# Side-chain substitutions in a minibinder against a DinB family protein

The target is a DinB family protein from Weeksellaceae.

Target sequence: MNYQILRTIIDTELKRFEIISEDEWVYKASPEKWSRKEILGHLCDSAFTNIRRFVVTQYKENENIVYDQDEWVKAQNYQNIPAAEVINLWKDCSHCRKYAR

Starting binder: LSKKLINAVEKIGTKVANIEEKYADESGRIDQEKASAEITKELMKFRKKQKPTEEEKKKIPPIFLVQFMIGNMKLARKALEYAEKKYKEDGGQ

Backbone model:
């Protein structure tokens, strides 16, 4: 996926996020189901883990990096921080720098 | 960064994103054992194909290489639409 396509998708999603109320962000269908805010936070956790996988692969071979996704979402406490803060984190994790001249 | 390296970064980022989508459920939970094994294999191929010297390996900025892996918006759309569907099914308006 090139930079311009990714940036356009991110900007589109950010506009959609702006109209979603906090009540909708925090809604959980059941205690074991993630809210929309927790899902967005999980996508950030996935990005952090892929950064670690890439870094470790520079100096180790065949290192299998896994994590407990439910415990991370819980420990990060995404459910109890304002949606705007999780959105900003996701935006920063999704940012793609254009490498040109 | 060279044009060749930028293209390689885009390719590996796309491969990682496709692997995560392959092993993800509707909520965005990923089968970590399967995804990690396949991602690690692709990252090892990427490192080997670039054939950098030991000094070059330490100079390649990792943050440039992982930025494209972060932006798997197809998985994000799927997972967030699932959450919206559950909200509406339970009477959230």
């Amino acid at each position: 996926m090139n930079y311009q396509i990714l940036r356009t998708i991110i900007d589109t999603e950010l506009k959609r996020f702006e109209i979603i109320s906090e009540d909708e962000w925090v809604y959980k269908a059941s205690p074991e189901k993630w809210s929309r805010k927790e899902i967005l936070g999980h996508l950030c956790d996935s990005a952090f883990t892929n950064i670690r996988r890439f870094v470790v692969t520079q100096y180790k071979e065949n290192e299998n990096i896994v994590y407990d996704q439910d415990e991370w979402v819980k420990a990060q406490n995404y459910q109890n921080i304002p949606a705007a803060e999780v959105i900003n984190l996701w935006k920063d994790c999704s940012h793609c720098r254009k490498y040109a001249r | 960064l060279s044009k060749k390296l930028i293209n390689a970064v885009e390719k590996i980022g796309t491969k990682v994103a496709n692997i995560e989508e392959k092993y993800a459920d509707e909520s965005g939970r990923i089968d970590q054992e399967k995804a990690s094994a396949e991602i690690t294999k692709e990252l090892m191929k990427f490192r080997k194909k670039q054939k950098p010297t030991e000094e070059e390996k330490k100079k390649i900025p990792p943050i440039f290489l992982v930025q494209f892996m972060i932006g798997n918006m197809k998985l994000a759309r799927k997972a967030l639409e699932y959450a919206e569907k559950k909200y509406k099914e339970d009477g959230g308006q």

All structures and effects described here come from a structural model, so they are plausible predictions that no experiment has checked.

## K57S+M69V

The K57S+M69V mutant is predicted to bind about as tightly as the starting design, which remains the baseline. Neither lysine nor serine at binder position 57 keeps a steady hold on the target. Nearby in helix 3, Met69 rests against the target's Phe54, whereas the shorter valine meets Asn50, apparently an even trade.

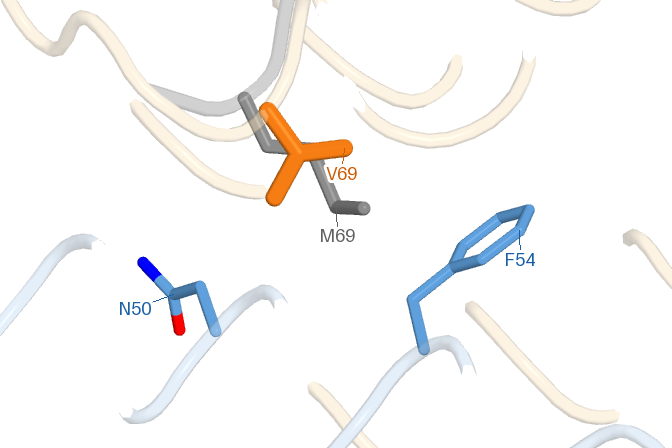
M69V beside target Asn50 and Phe54, with the old side chain gray, the new one orange and target residues blue. Here and below, any dashes link polar atoms that lie close in one sampled model; some don't hold up in repeat predictions, and the text doesn't count them.

## S36A+E84A

S36A+E84A is predicted to be harmless, and the baseline stays. In helix 2, Ser36 hydrogen-bonds to the target's Asn64 and Ile65 backbone, while alanine merely leans on Asn64. In helix 3, removing Glu84 sacrifices a salt bridge to target Arg36 but also separates two negative charges, its own and that of target Glu24. These effects may offset each other.

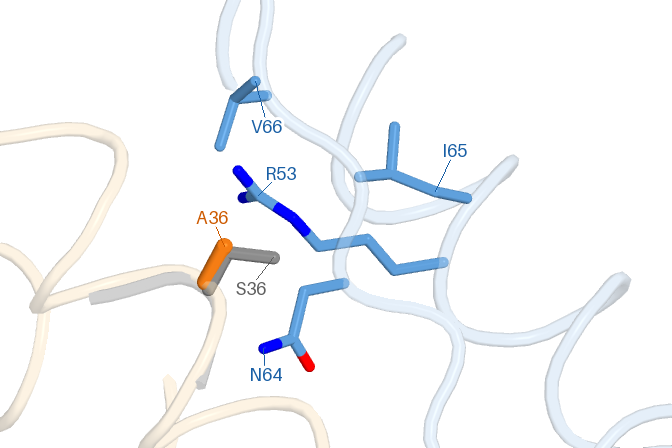
S36A with target Arg53, Asn64, Ile65 and Val66.

## F64Y+D90M

F64Y+D90M comes out level in the prediction and is not kept. Both sites lie in helix 3. The ring at position 64 exchanges the target's Tyr99 for Arg97. Met90 still lies against target Tyr27 but lacks the aspartate's hydrogen bond, suggesting that this bond is dispensable.

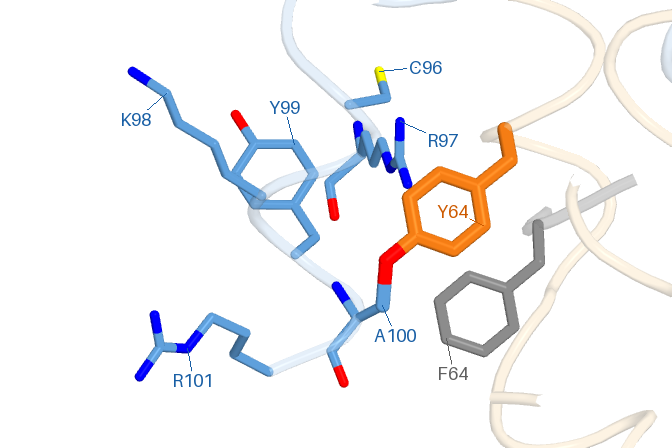
F64Y near target Cys96, Arg97 and Tyr99.

## K86E

K86E alone performs like the baseline in silico and is set aside. Lys86, late in helix 3, only grazes the target, while glutamate contacts target Ala29 and forms a salt bridge with Lys33. The charges are complementary, but pairing them costs favorable interactions with water, which may explain the lack of gain.

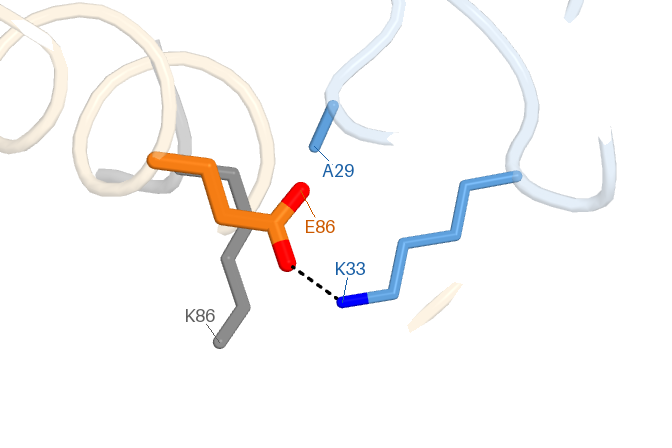
K86E with target Ala29 and Lys33.

## E20K

The E20K mutant is predicted to bind more weakly and is dropped. Glu20 in helix 1 hydrogen-bonds to the target's Ser46 and Asn50, and lysine retains only the Ser46 bond. Losing Asn50 probably matters, and a positive charge may be unwelcome near target Arg53.

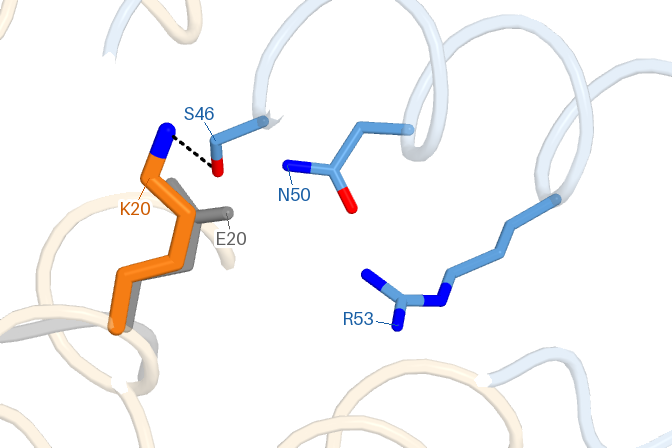
E20K with target Ser46, Asn50 and Arg53.

## E10D+R77Q

E10D+R77Q makes no appreciable difference in the prediction, so the baseline holds. In helix 1, position 10 swaps contact with target Asn2 for a hydrogen bond to the Met1 backbone. In helix 3, glutamine gives up Arg77's salt bridge to target Glu13 but also ends its proximity to the positive Arg16, perhaps another balanced exchange.

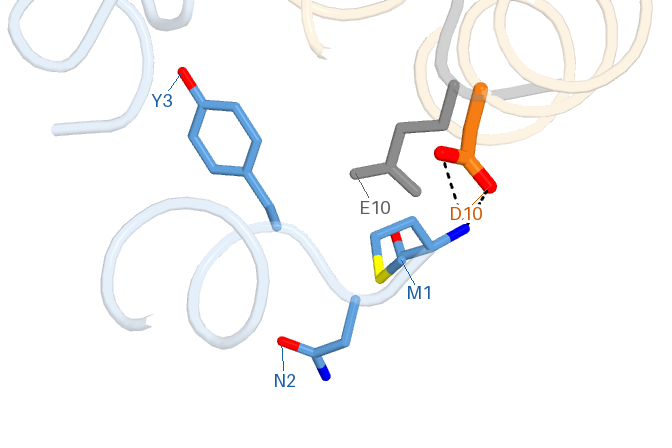
E10D with target Met1, Asn2 and Tyr3.

## S27E+A76L+K86E

S27E+A76L+K86E outperforms in silico and becomes the baseline. In helix 3, Ala76 scarcely reaches the target's Leu43, whereas leucine nestles against Leu43, Trp90 and Glu13. In the loop after helix 1, Glu27 replaces a loosely engaged serine, touching target Lys33 and hydrogen-bonding to the Trp34 backbone. Glu86 again pairs with Lys33.

Since K86E was neutral alone, the added hydrophobic burial and the loop bond are the likelier sources of the gain, although their shares cannot be separated.

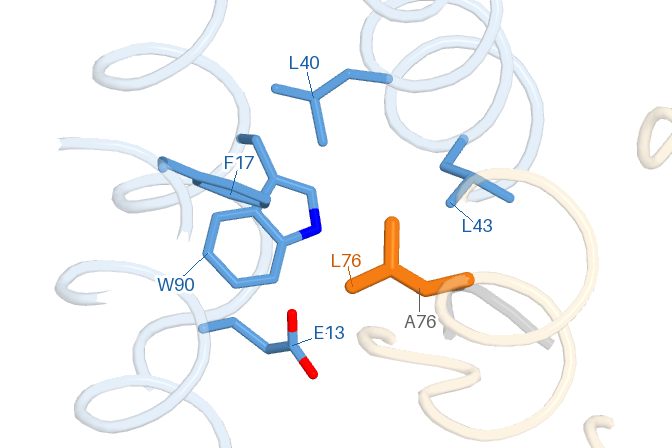
A76L among target Glu13, Phe17, Leu40, Leu43 and Trp90.

## I39V+M69Y

The I39V+M69Y mutant ties with the new baseline in silico and is not retained. Isoleucine and valine at position 39 in helix 2 both just brush the target's Asn50 and Arg53. Tyr69 lies against target Ala47, Cys93 and Ser94 instead of methionine's partner, Phe54. Position 69 thus seems to accommodate very different sizes without benefit.

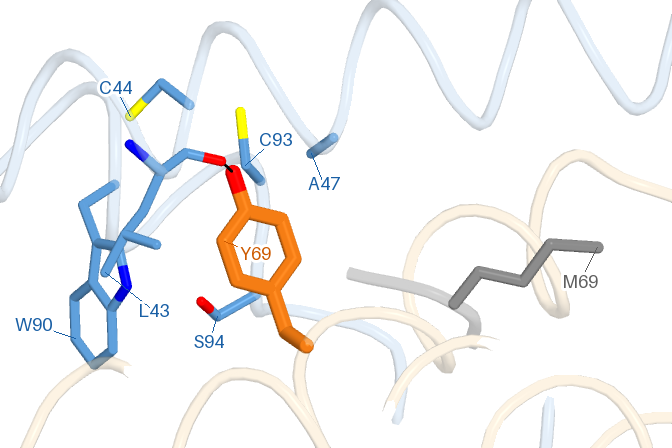
M69Y near target Ala47, Cys93 and Ser94, with the old binder laid onto the new pose.

## T40A+L80V+E86A

T40A+L80V+E86A is predicted to be harmful and is discarded. Alanine in helix 2 loses Thr40's hydrogen bonds to the target's Asn64 and Glu63 backbone. In helix 3, Leu80 fits against target Phe17, Arg36 and Ile39, while valine hardly reaches even Arg36. Ala86 forfeits the salt bridge to target Lys33. Every substitution shortens a side chain and removes contacts, so none can be singled out.

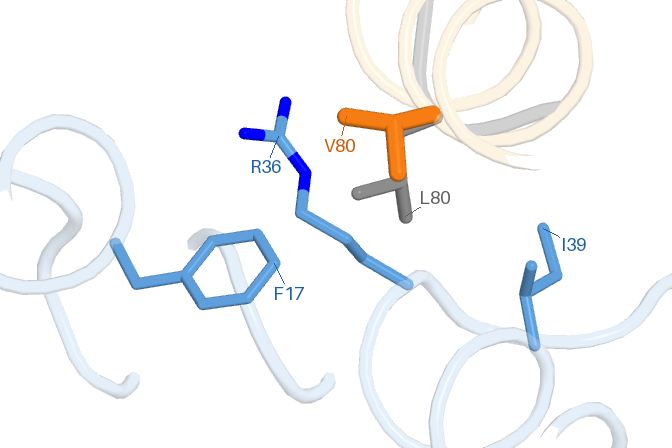
L80V with target Phe17, Arg36 and Ile39.

## E27W+L43Y

E27W+L43Y comes out behind in the prediction, leaving the baseline in place. The binder's Trp27 still touches target Lys33 but loses glutamate's bond to the Trp34 backbone. In helix 2, Leu43 sits against target Arg53, Phe54 and Thr57, and tyrosine keeps only the last two. Either the missing loop bond or a poorer fit of the rigid ring could be responsible.

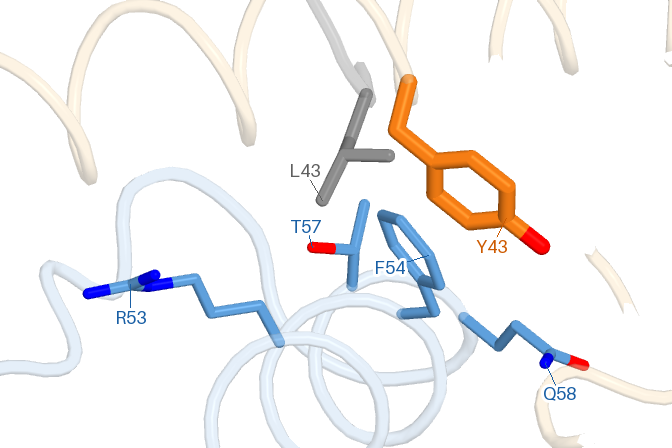
L43Y with target Arg53, Phe54, Thr57 and Gln58.

## V16R+L80E+Y87G

The V16R+L80E+Y87G mutant underperforms in silico and is not kept. In helix 1, arginine makes fuller contact with target Asn50 than valine did. The binder's Glu80 gains a salt bridge to target Arg16, but approaches the negative Glu13 and abandons Phe17 and Ile39. Gly87 removes a ring that covered target Glu24 and Tyr27, and glycine also tends to destabilize helices. The new contacts seem unable to repay these losses along helix 3.

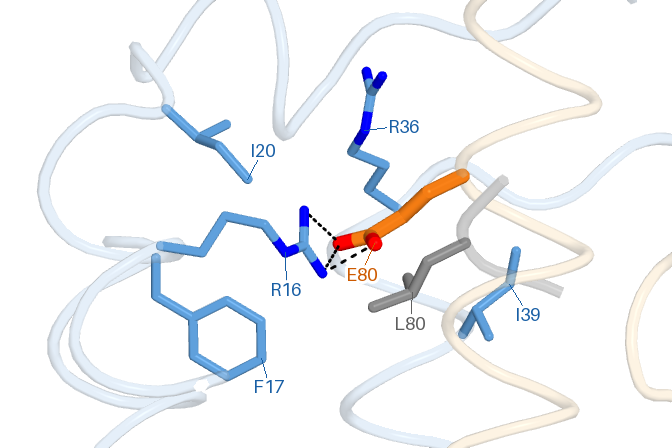
L80E with target Arg16, Phe17, Arg36 and Ile39.

## I60L

The I60L mutant is predicted to bind more tightly and becomes the baseline. Ile60 in helix 3 has no lasting target contact, but leucine, which branches farther from the backbone, reaches the target's Phe54. The binder's Pro61 also meets that ring, and its Phe68 settles against target Ala47 and Asn50. A change of shape without added atoms appears to improve the local hydrophobic fit.

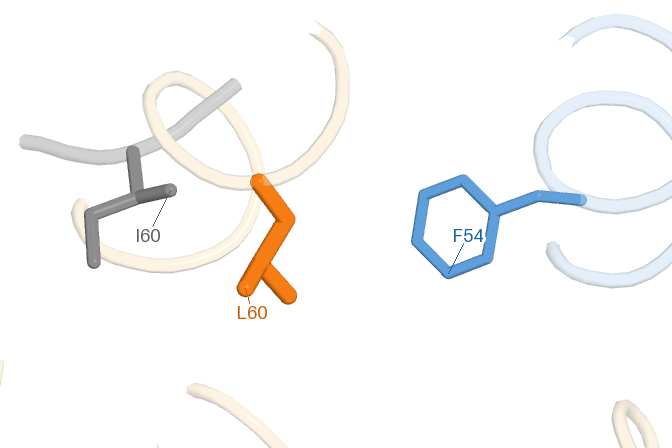
I60L beside target Phe54, with the old binder laid onto the new pose.

## E10Y+F64V

E10Y+F64V comes out far behind in the prediction and is dropped. The binder's Tyr10 extends glutamate's contact with target Met1 to Asn2 and Tyr3, adding a hydrogen bond to the Tyr3 backbone. Val64 still touches target Phe54, as phenylalanine did, but the binder's Leu60 loses that partner. Shrinking position 64 may loosen this cluster, though the contacts do not fully explain so large a decline.

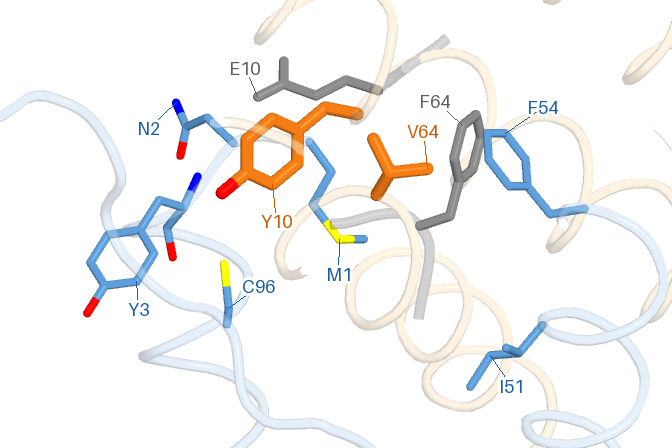
E10Y and F64V with target Met1, Asn2, Tyr3, Ile51 and Phe54.

## F68Y+Y87W

F68Y+Y87W is predicted to be helpful and is carried forward as the baseline. Both substitutions keep an aromatic ring on helix 3. Tyr68 preserves phenylalanine's contacts with target Ala47 and Asn50, gives up Ile51, and adds a hydrogen bond to Asn50. The broader Trp87 covers target Asp23 as well as tyrosine's partners, Glu24 and Tyr27. Either extension, or both, could supply the gain.

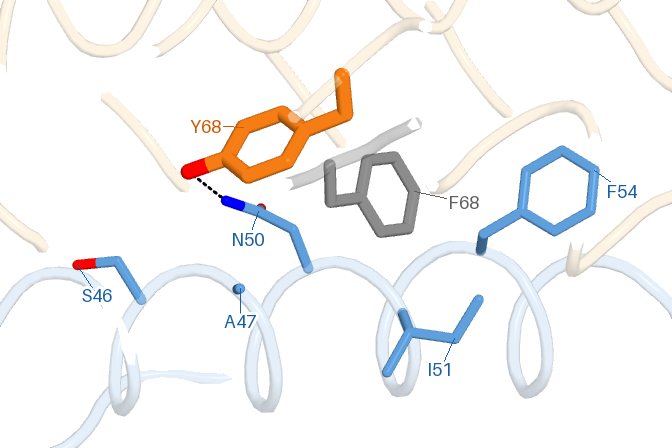
F68Y with target Ser46, Ala47, Asn50, Ile51 and Phe54.

## Y68R+D90L

The Y68R+D90L mutant is predicted to bind much more weakly, so the baseline stands. The binder shifts on the target, and its Arg68 bonds to the target's Arg97 backbone, leaving Ala47 and Asn50. Leu90 loses aspartate's hydrogen bond and most of its contact with target Tyr27. Because the earlier D90M mutant tolerated losing that bond, replacing the ring at 68 with a flexible charge is the stronger suspect.

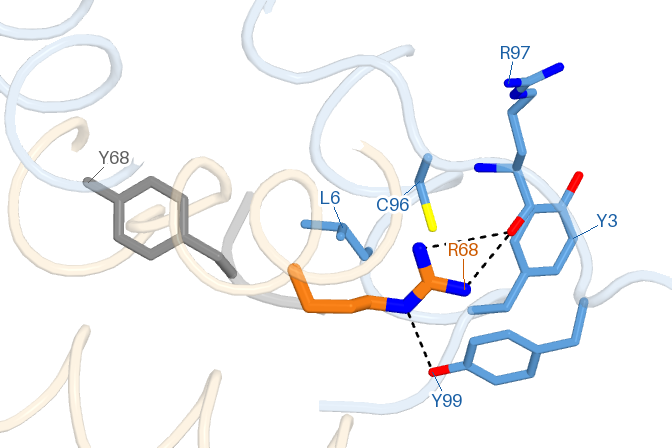
Y68R near target Cys96, Arg97 and Tyr99, with the old binder laid onto the new pose.

## E20D+S36T+E86F

E20D+S36T+E86F is predicted to be harmless but is not adopted. The binder's Asp20 keeps the hydrogen bond to target Asn50. Thr36 preserves serine's bond to the target's Ile65 backbone while adding contact with Asn64 and Val66. Phe86 lies against target Ala29 and Lys33 without glutamate's salt bridge, again suggesting that this charge pair contributes little.

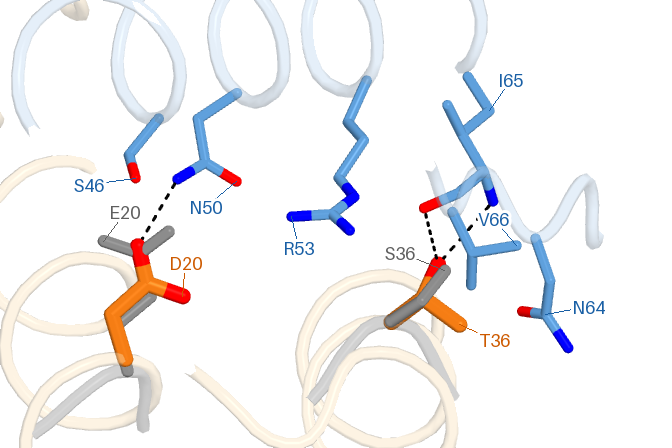
S36T and E20D with target Asn50, Arg53, Asn64, Ile65 and Val66.

## I30M+L43I

I30M+L43I underperforms in silico and is discarded. Loop position 30 bonds to target Gln69 through its backbone, so methionine retains that link. The binder's Ile43 touches the same target residues as leucine: Arg53, Phe54 and Thr57. Apart from binder Ile39 slipping off Arg53, the contacts offer little explanation.

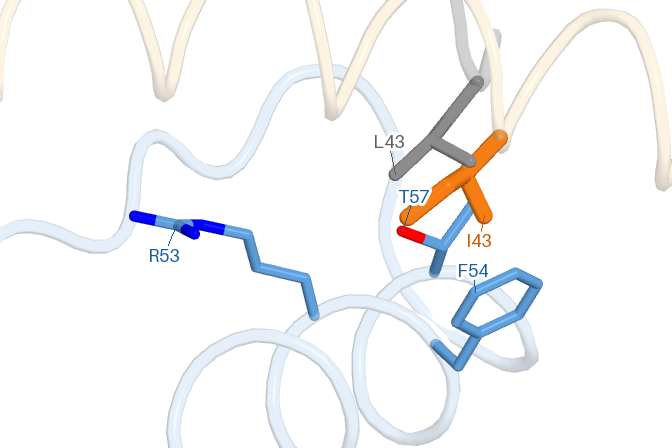
L43I with target Arg53, Phe54 and Thr57.

## L80I

L80I comes out far behind in the prediction, and the baseline is unchanged. Isoleucine keeps contact with the target's Arg36 but loses Phe17 and Ile39, and the binder changes its seating. Valine and glutamate lost the same two partners, but here the substitution stands alone. Hydrophobicity is apparently insufficient, and leucine's reach and branching seem necessary to fill this site.

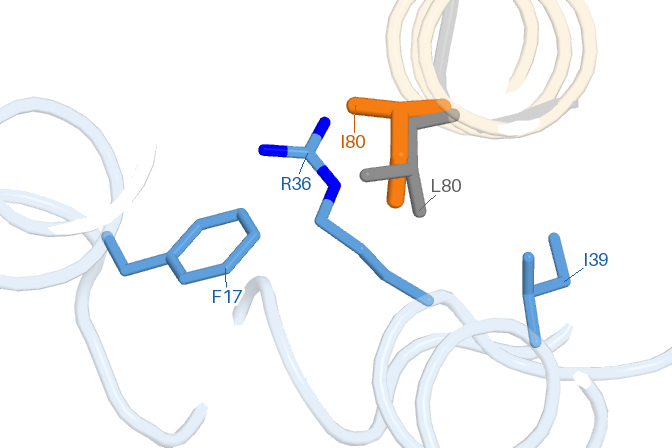
L80I with target Phe17, Arg36 and Ile39.

## The final design and what the target favors

The best design carries S27E+I60L+F68Y+A76L+K86E+Y87W. It is predicted to bind much more tightly than the starting binder, with a confidently modelled interface.

Final binder: LSKKLINAVEKIGTKVANIEEKYADEEGRIDQEKASAEITKELMKFRKKQKPTEEEKKKLPPIFLVQYMIGNMKLLRKALEYAEKEWKEDGGQ

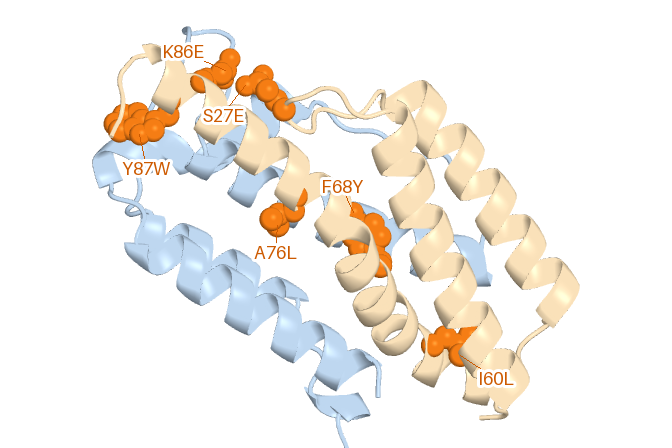
The final complex, with the target pale blue, the binder pale orange and the substituted side chains as orange spheres.

The predictions favor closely fitted hydrophobic side chains along helix 3. The clearest cases, each tested alone, are leucine at binder position 80, against target Phe17 and Ile39, and leucine at 60, against target Phe54. Combined substitutions also support the binder's Leu43 and Phe64 around that same Phe54, and its Leu76 against target Leu43 and Trp90.

Aromatic rings are favored at binder positions 68 and 87, with tyrosine bonding to target Asn50 and tryptophan covering target Asp23, Glu24 and Tyr27. Among polar positions, the predictions support an acidic residue at 20 facing target Asn50 and, less certainly, glutamate at 27 bonding to the target's Trp34 backbone. Positions 36, 69 and 86 appear tolerant, and the salt bridges at 77, 84 and 86 seem to add little net benefit.

The predictions argue against lysine at 20 and against any of the tested replacements for Leu80, even its isomer. With the caution due to combined substitutions, they also disfavor replacing Leu43, putting arginine at 68, or shrinking the rings at 64 and 87.